Reshaping a minibinder against the LexA repressor

LexA is the bacterial repressor that keeps the SOS response to DNA damage switched off. The site of interest centers on its C-terminal strand around V200 to R203, the terminal Y204, and a neighboring loop from R130 to L135.

The target sequence is MKTLSPKQQQIYDYIVSFSGLHGYPPSVREIGEYVGLKSPSTVHFHLKGLEAAGLITKAEGKTRAITISGPHPGAPEPAGEEPDQVPVVGSVAAGAPILAQECIEDYLTFDTGGLTGEHFALRVRGESMRYAGILPGDLVVVHQQQDARSGEIVVALFEDEATVKTLRRRDGHTWLMPENPDYEPIDGDGCTILGKVVAVVRRY

The 75-residue binder starts as RRRRLVFTLPYDREIRRNINEGIEELVRDDREYIREIRREEGEEEDDDDDDGIQVVFVLPFLEGGLVRLTLTFTY

In silico complex, binder last:
Amino acid sequence: MKTLSPKQQQIYDYIVSFSGLHGYPPSVREIGEYVGLKSPSTVHFHLKGLEAAGLITKAEGKTRAITISGPHPGAPEPAGEEPDQVPVVGSVAAGAPILAQECIEDYLTFDTGGLTGEHFALRVRGESMRYAGILPGDLVVVHQQQDARSGEIVVALFEDEATVKTLRRRDGHTWLMPENPDYEPIDGDGCTILGKVVAVVRRY
Amino acid sequence: RRRRLVFTLPYDREIRRNINEGIEELVRDDREYIREIRREEGEEEDDDDDDGIQVVFVLPFLEGGLVRLTLTFTY
Repeated sequence: MKTLSPKQQQIYDYIVSFSGLHGYPPSVREIGEYVGLKSPSTVHFHLKGLEAAGLITKAEGKTRAITISGPHPGAPEPAGEEPDQVPVVGSVAAGAPILAQECIEDYLTFDTGGLTGEHFALRVRGESMRYAGILPGDLVVVHQQQDARSGEIVVALFEDEATVKTLRRRDGHTWLMPENPDYEPIDGDGCTILGKVVAVVRRY
Repeated sequence: RRRRLVFTLPYDREIRRNINEGIEELVRDDREYIREIRREEGEEEDDDDDDGIQVVFVLPFLEGGLVRLTLTFTY
């Protein structure tokens, strides 16, 4: 069994102590602040090392029950419902129904978890939402609705093309904000909101 | 067949810059964790088990400078 690096030991001790005190594990930021690491990727690297060393859980006996101690290890599993079929649309045009048959390219099997209302999925093409964890090739699952709250990620029509942005409302003005500094905000007062992004699906 | 991880993270420049690498590392870690459980239970690995993993994640809900990232792994 490999010995832990001093940093890995420090992180492990903190996770155990924090979890015992709070009933949930510390955040990546809290870990980084405690051990003097500012990069989340470095913290994630050490967490991977701890898991590879088997320190997250070690079962007694012949079978090891390894539990990844996420922030909420007791999160309930959704009820066993049949998966929904969510249409994947290739294009969205102003004034056309989103679910028009000619717009549907595929169907996505996705458990909506009992969400009501109509959903569609849209394939992401650009990089403007990269730092919200949304990459080209991802499918965004969208709940069809005409409004959203500030801070929510939406699909909106801008210049007759669908775009994924973060909605921001300030001083009576609406902005469609990229989550990438290489892109500029879009004036959202003239845009049509098609819906709220409720999930991102990525295959590895 | 489904595993759910929930993270409460500061939604600052550093986290945003690294979020995708972090997600990829978590996917790799979870894949290896599942492999280790299967190995310890005496199951033999099958090359066909390397078929794609669908990762569904709920987008950050930005509130009070914190974001909650929920990752659901489907194997």

Its second strand pairs with that target strand, while its helix lies against the loop and Y204. All structures and effects on binding here are computed, and none has been tested experimentally. Each round mutates the baseline, the best binder so far.

In round 1, V55->Q/F57->H is expected to weaken binding greatly. Both residues sit on the binder's pairing strand, where V55 rests on target Y204 and F57 on target G133, V200 and R202. The variant has no reliable pose. Polar side chains probably cover this surface poorly, though the two effects cannot be separated.

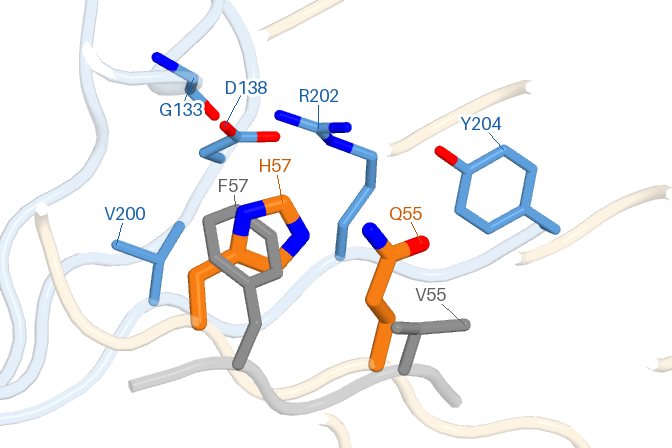
V55->Q/F57->H overlaid on the earlier pose near target G133, V200, R202 and Y204, with old side chains gray, new ones orange and target residues blue. Dashes in these pictures mark polar contacts in a single prediction; the description keeps to bonds found in a majority of the models.

Round 2 tries V27->Y, and the computed outcome is negative for binding. This valine in the binder's helix lies against target Y204, and with tyrosine the model finds no convincing arrangement. The larger ring may not fit. The baseline stays.

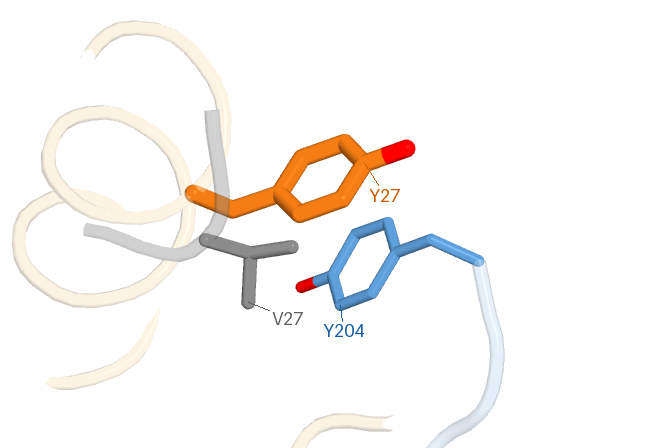
V27->Y beside target Y204.

With Y11->K/D30->G in round 3, the binder should bind about as strongly as before. Its loop residue Y11 only grazes target Y131, A132 and E179, and the lysine makes no lasting contact, nor does helix position 30 in either form. The pose moves and binder F57 leaves target G133. Neither mutation is kept.

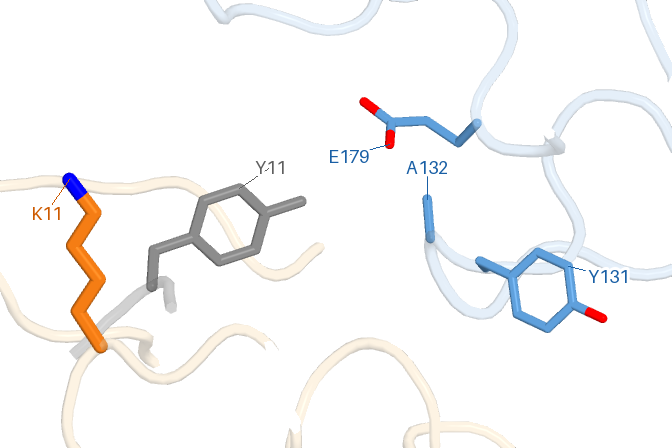
Y11->K near target Y131, A132 and E179.

Round 4, R17->I/I53->D, is a large predicted regression. Binder R17, in the helix, brushes target Y131, and binder I53, in a loop, forms a backbone hydrogen bond with target Y204. The variant cannot be placed with confidence. An aspartate may be unwelcome near the target's terminal carboxylate, but either mutation could be responsible.

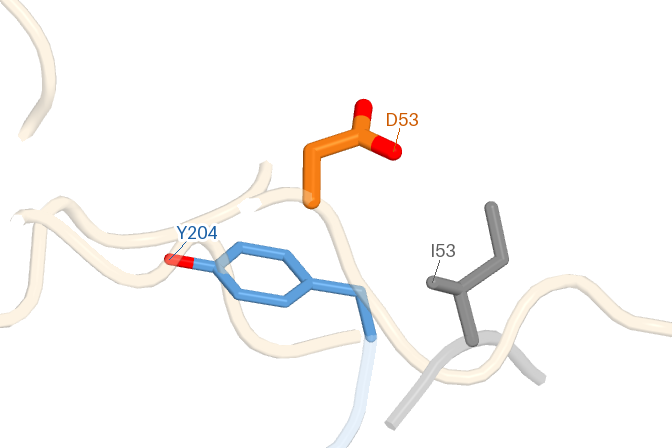
I53->D overlaid on the earlier pose beside target Y204.

Owing to R4->Y/R28->Q in round 5, the modeled complex weakens. Neither arginine, in the binder's first strand and helix respectively, holds a steady contact, so the contacts do not explain why the pose becomes uncertain.

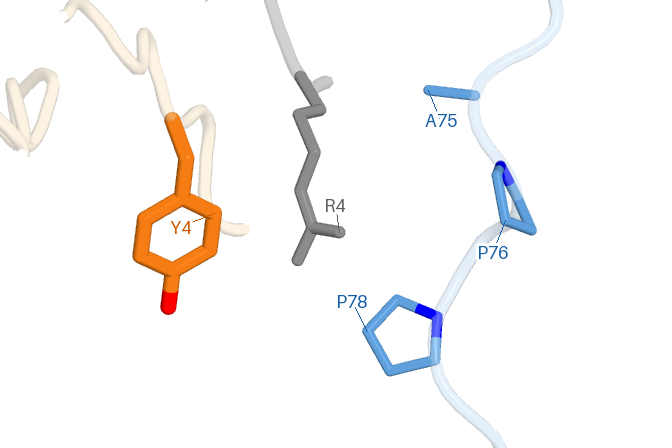
R4->Y overlaid on the earlier pose near target A75, P76 and P78.

In round 6, V6->P/E25->G is expected to weaken binding. Neither binder residue engages the target steadily, yet no dependable pose remains. Proline in a strand and glycine in a helix both tend to be destabilizing, so the binder's own fold may suffer.

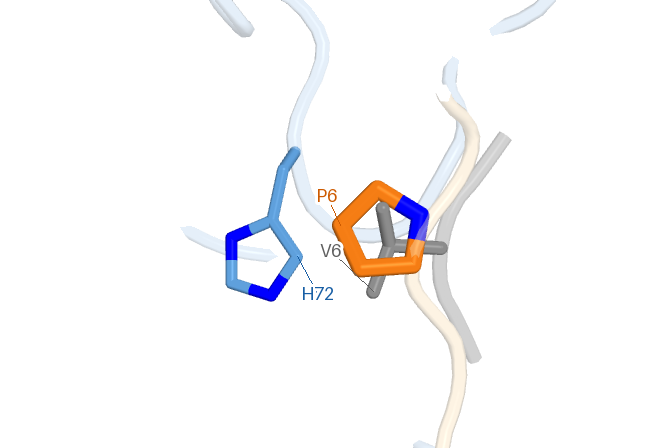
V6->P overlaid on the earlier pose near target H72.

For V6->I/Y11->Q in round 7, the computed outcome is strongly negative. Binder V6 has no stable partner and Y11 only skims the target, but the variant's placement is unreliable. The contacts offer no clear reason, and the starting binder remains the baseline.

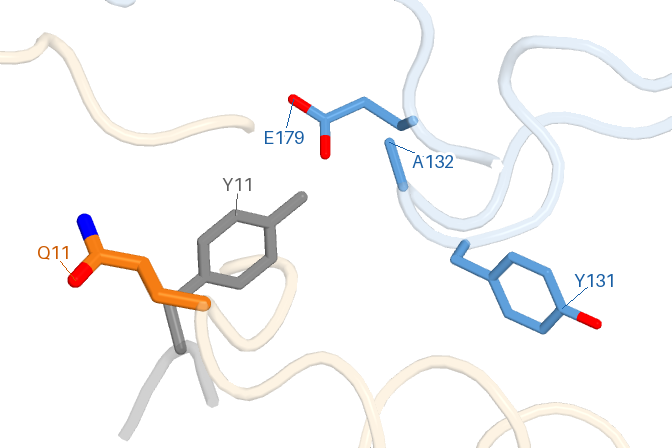
Y11->Q overlaid on the earlier pose near target Y131, A132 and E179.

With F7->Y/D30->E in round 8, the binder is predicted to bind much more strongly. Neither original residue has a steady contact. Now Y7, on the first strand, hydrogen-bonds to target Q8 and rests on G49, while E30 brushes target S5. The pose shifts, adding hydrogen bonds from binder Y11 to the backbone of target A132 and from binder N20 to target R202, and binder R16 settles on A132. The new hydroxyl may help, but neither mutation is tested alone. Both enter the baseline.

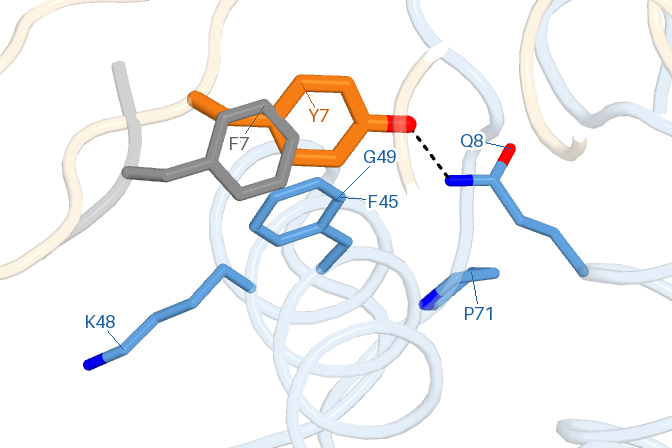
F7->Y among target Q8, F45, K48, G49 and P71.

Round 9, V56->L, is a predicted improvement. On the binder's pairing strand, the valine lies against target V201, whereas the leucine lies against R203. The pairing slides by two residues: binder V55 trades its backbone bond with target R202 for one with Y204, binder F57 now pairs with R202, and binder I53 releases Y204. The longer leucine may favor this register by covering the aliphatic stem of R203. It is carried forward.

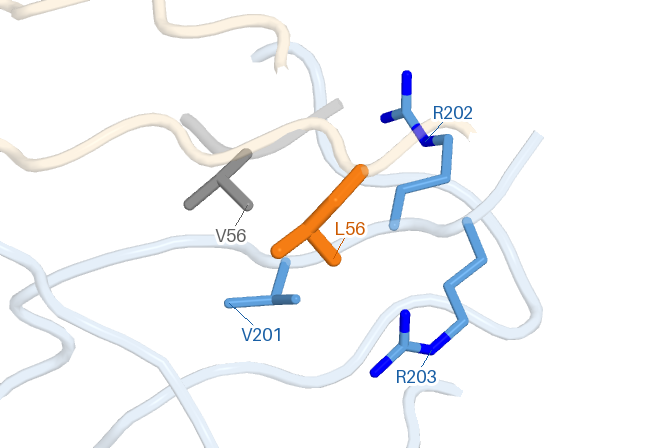
V56->L near target V201, R202 and R203, with the old binder overlaid on the new pose.

Owing to F61->M in round 10, the modeled complex weakens sharply. Further along the same binder strand, F61 covers target I153 and V197 through V200 and pairs with the backbone of V198. The pose shifts, and methionine merely grazes target E152 and K196. This hydrophobic patch seems to need the broad, rigid ring, so F61 stays.

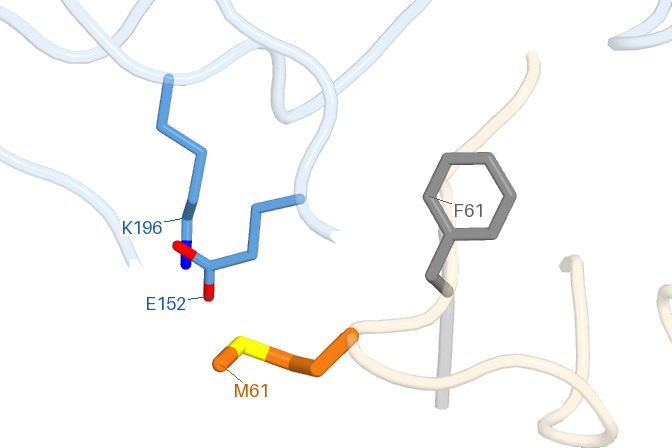
F61->M near target E152 and K196, with the old binder overlaid on the new pose.

In round 11, N18->E is expected to weaken binding. Either residue at this position in the binder's helix rests on target S41, and the differences lie elsewhere. Binder E24 gains a hydrogen bond to target Y204, but E25 loses one to target T42, F57 leaves Y204, and F61 leaves A199. The added charge may nudge the binder out of place, and it is dropped.

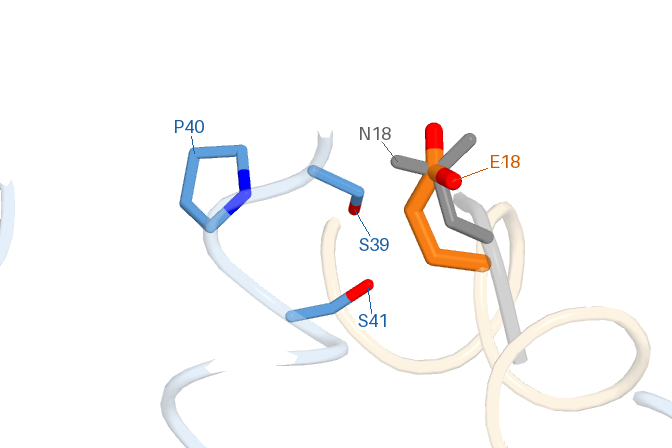
N18->E beside target S39, P40 and S41.

Round 12 tries R17->V, with a strongly negative computed outcome. The valine actually sits against target Y131, which the arginine only brushes, and binder L56 and E63 gain contacts with target V201 and R149. These contacts do not explain the loss. Valine, like the isoleucine of round 4, is beta-branched and may suit the helix less well than arginine.

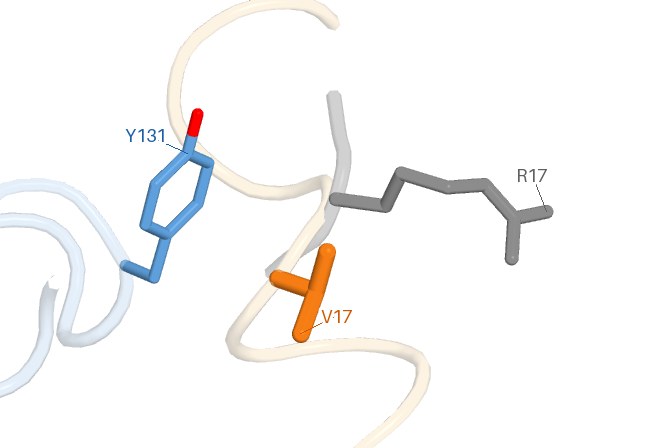
R17->V beside target Y131.

With E25->V in round 13, the binder should bind far less strongly. In this baseline, the helix glutamate lies against target L37, S39 and T42, hydrogen-bonding to T42 and the backbone of S39. Valine keeps no steady contact, presumably because it is shorter and its side chain cannot accept those bonds. E25 is retained.

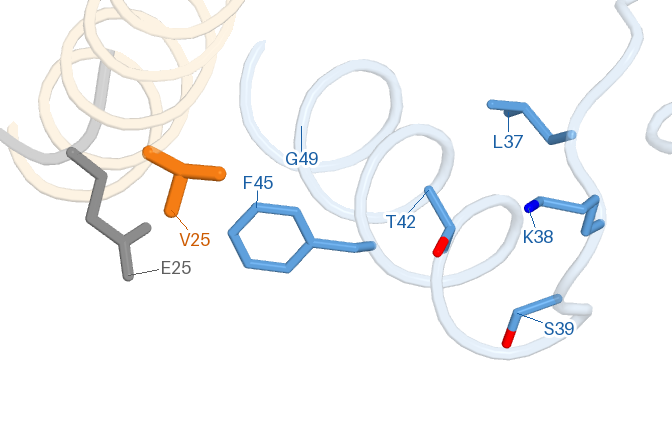
E25->V near target L37, K38, S39 and T42.

Round 14, Y11->F, gives no predicted change from the baseline. The binder's loop loses its hydrogen bond to the backbone of target A132, but the ring still rests on that residue, and binder L26 leaves target H46. The hydroxyl appears dispensable. With nothing gained, tyrosine stays.

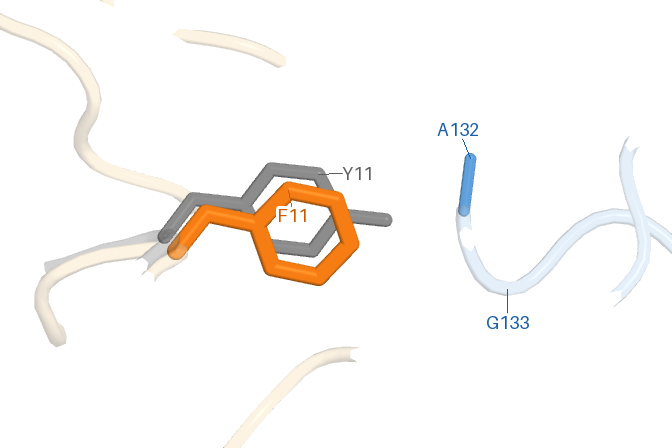
Y11->F beside target A132 and G133.

Owing to Y11->A in round 15, the modeled complex weakens greatly. Alanine loses both the hydrogen bond and the packing on target A132, and binder V58 comes off target V201. Set beside phenylalanine, this suggests that the ring is what matters in this pose. Lysine may have been tolerated in round 3 because Y11 was scarcely engaged then.

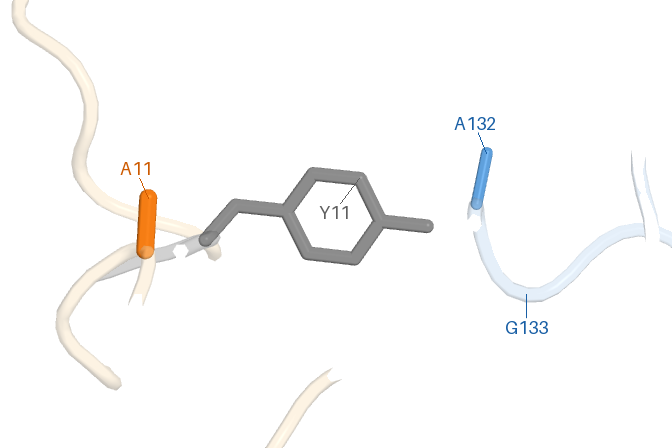
Y11->A beside target A132 and G133.

In round 16, R4->I is expected to weaken binding. On the binder's first strand, the arginine just reaches target P78, and isoleucine has no lasting partner. The pose shifts, costing binder L9 its contact with target F45, E25 its bond to T42, and L26 its contact with H46. The effect looks indirect, and the baseline holds.

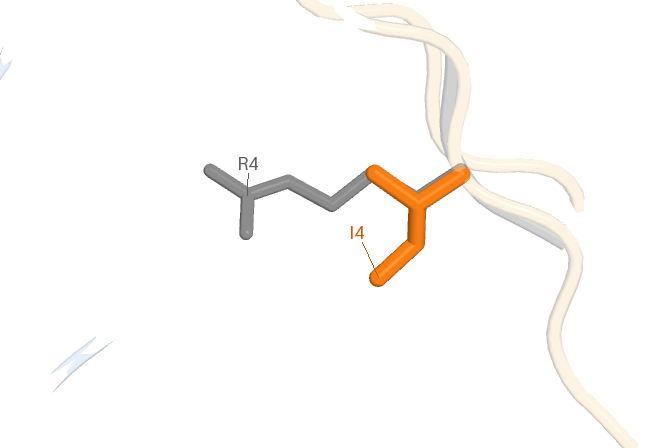
R4->I, with the old binder overlaid on the new pose and no target residue close enough to draw.

For F57->I in round 17, the computed outcome is negative. Isoleucine keeps the binder strand's backbone bond to target R202 and still lies against R202 and Y204, while binder R3, E24 and Y33 pick up contacts elsewhere. No lost contact accounts for the result, but a flat ring may fit against arginine and tyrosine better than a branched chain. F57 stays.

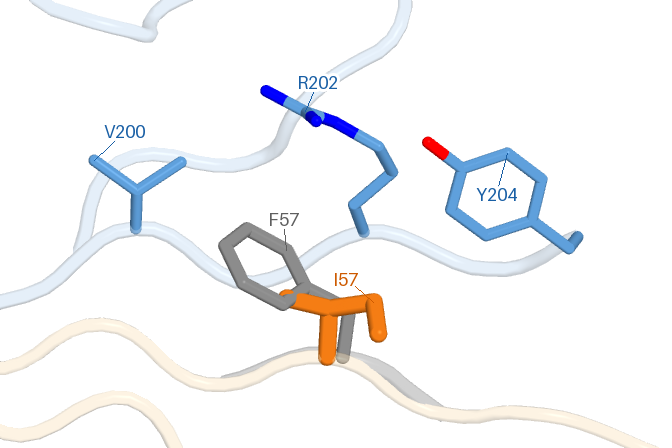
F57->I near target V200, R202 and Y204.

With L59->M in round 18, the binder is predicted to bind more strongly. Both residues pair the binder's strand with the backbone of target V200, but methionine also packs against that valine, perhaps because its unbranched chain bends to fit. The pose shifts and binder L26 leaves target H46. The mutation is kept.

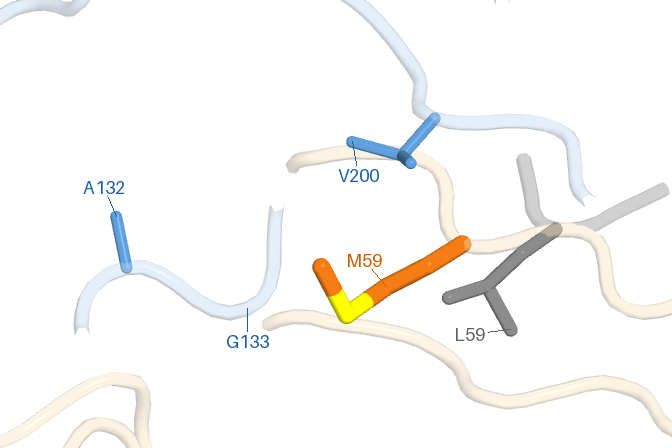
L59->M near target A132, G133 and V200.

The best design overall carries F7->Y/D30->E/V56->L/L59->M. It is predicted to bind much better than the starting binder, and its interface is modeled with confidence.

Its sequence is RRRRLVYTLPYDREIRRNINEGIEELVRDEREYIREIRREEGEEEDDDDDDGIQVLFVMPFLEGGLVRLTLTFTY

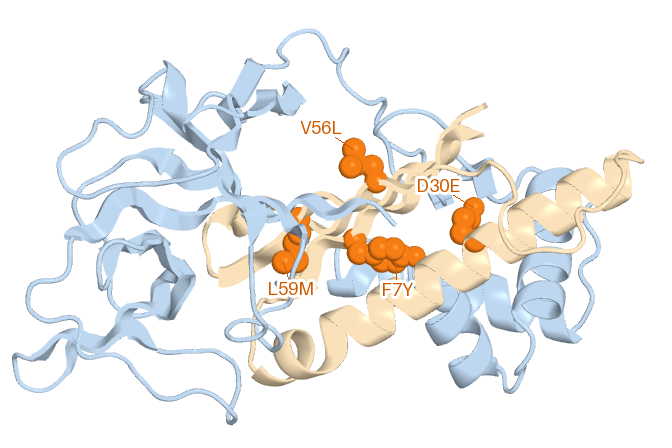
The final complex, with the target pale blue, the binder pale orange, and side chains that differ from the start as orange spheres.

What the predictions favor against LexA is, above all, a binder strand that extends the target's sheet, with binder V55, F57, M59 and F61 pairing to the backbones of target Y204, R202, V200 and V198. Its side chains are hydrophobic: leucine at 56 against target R203, phenylalanine at 57 against R202 and Y204, valine at 58 against F110 and V201, methionine at 59 against V200, and phenylalanine at 61 over the patch around I153 and V198.

Around that strand, the models favor an aromatic ring at binder position 11 on target A132, with binder N20 hydrogen-bonding to target R202 and the R130 backbone, and binder I23 and V27 against target Y204. Binder L9, L26 and Y33 add contacts with target Y24, S27 and H44. Binder Y7 and E25 make hydrogen bonds in intermediate poses but are not among the final steady contacts, so their roles are less certain.

The predictions argue against trading the binder's rings at 11, 57 and 61 for aliphatic side chains, making 55 and 57 polar together, or putting a bulky ring at 27, glutamate at 18 or valine at 25. They also favor keeping binder R4 and R17, whose replacement is costly in the models even though they hardly reach the target.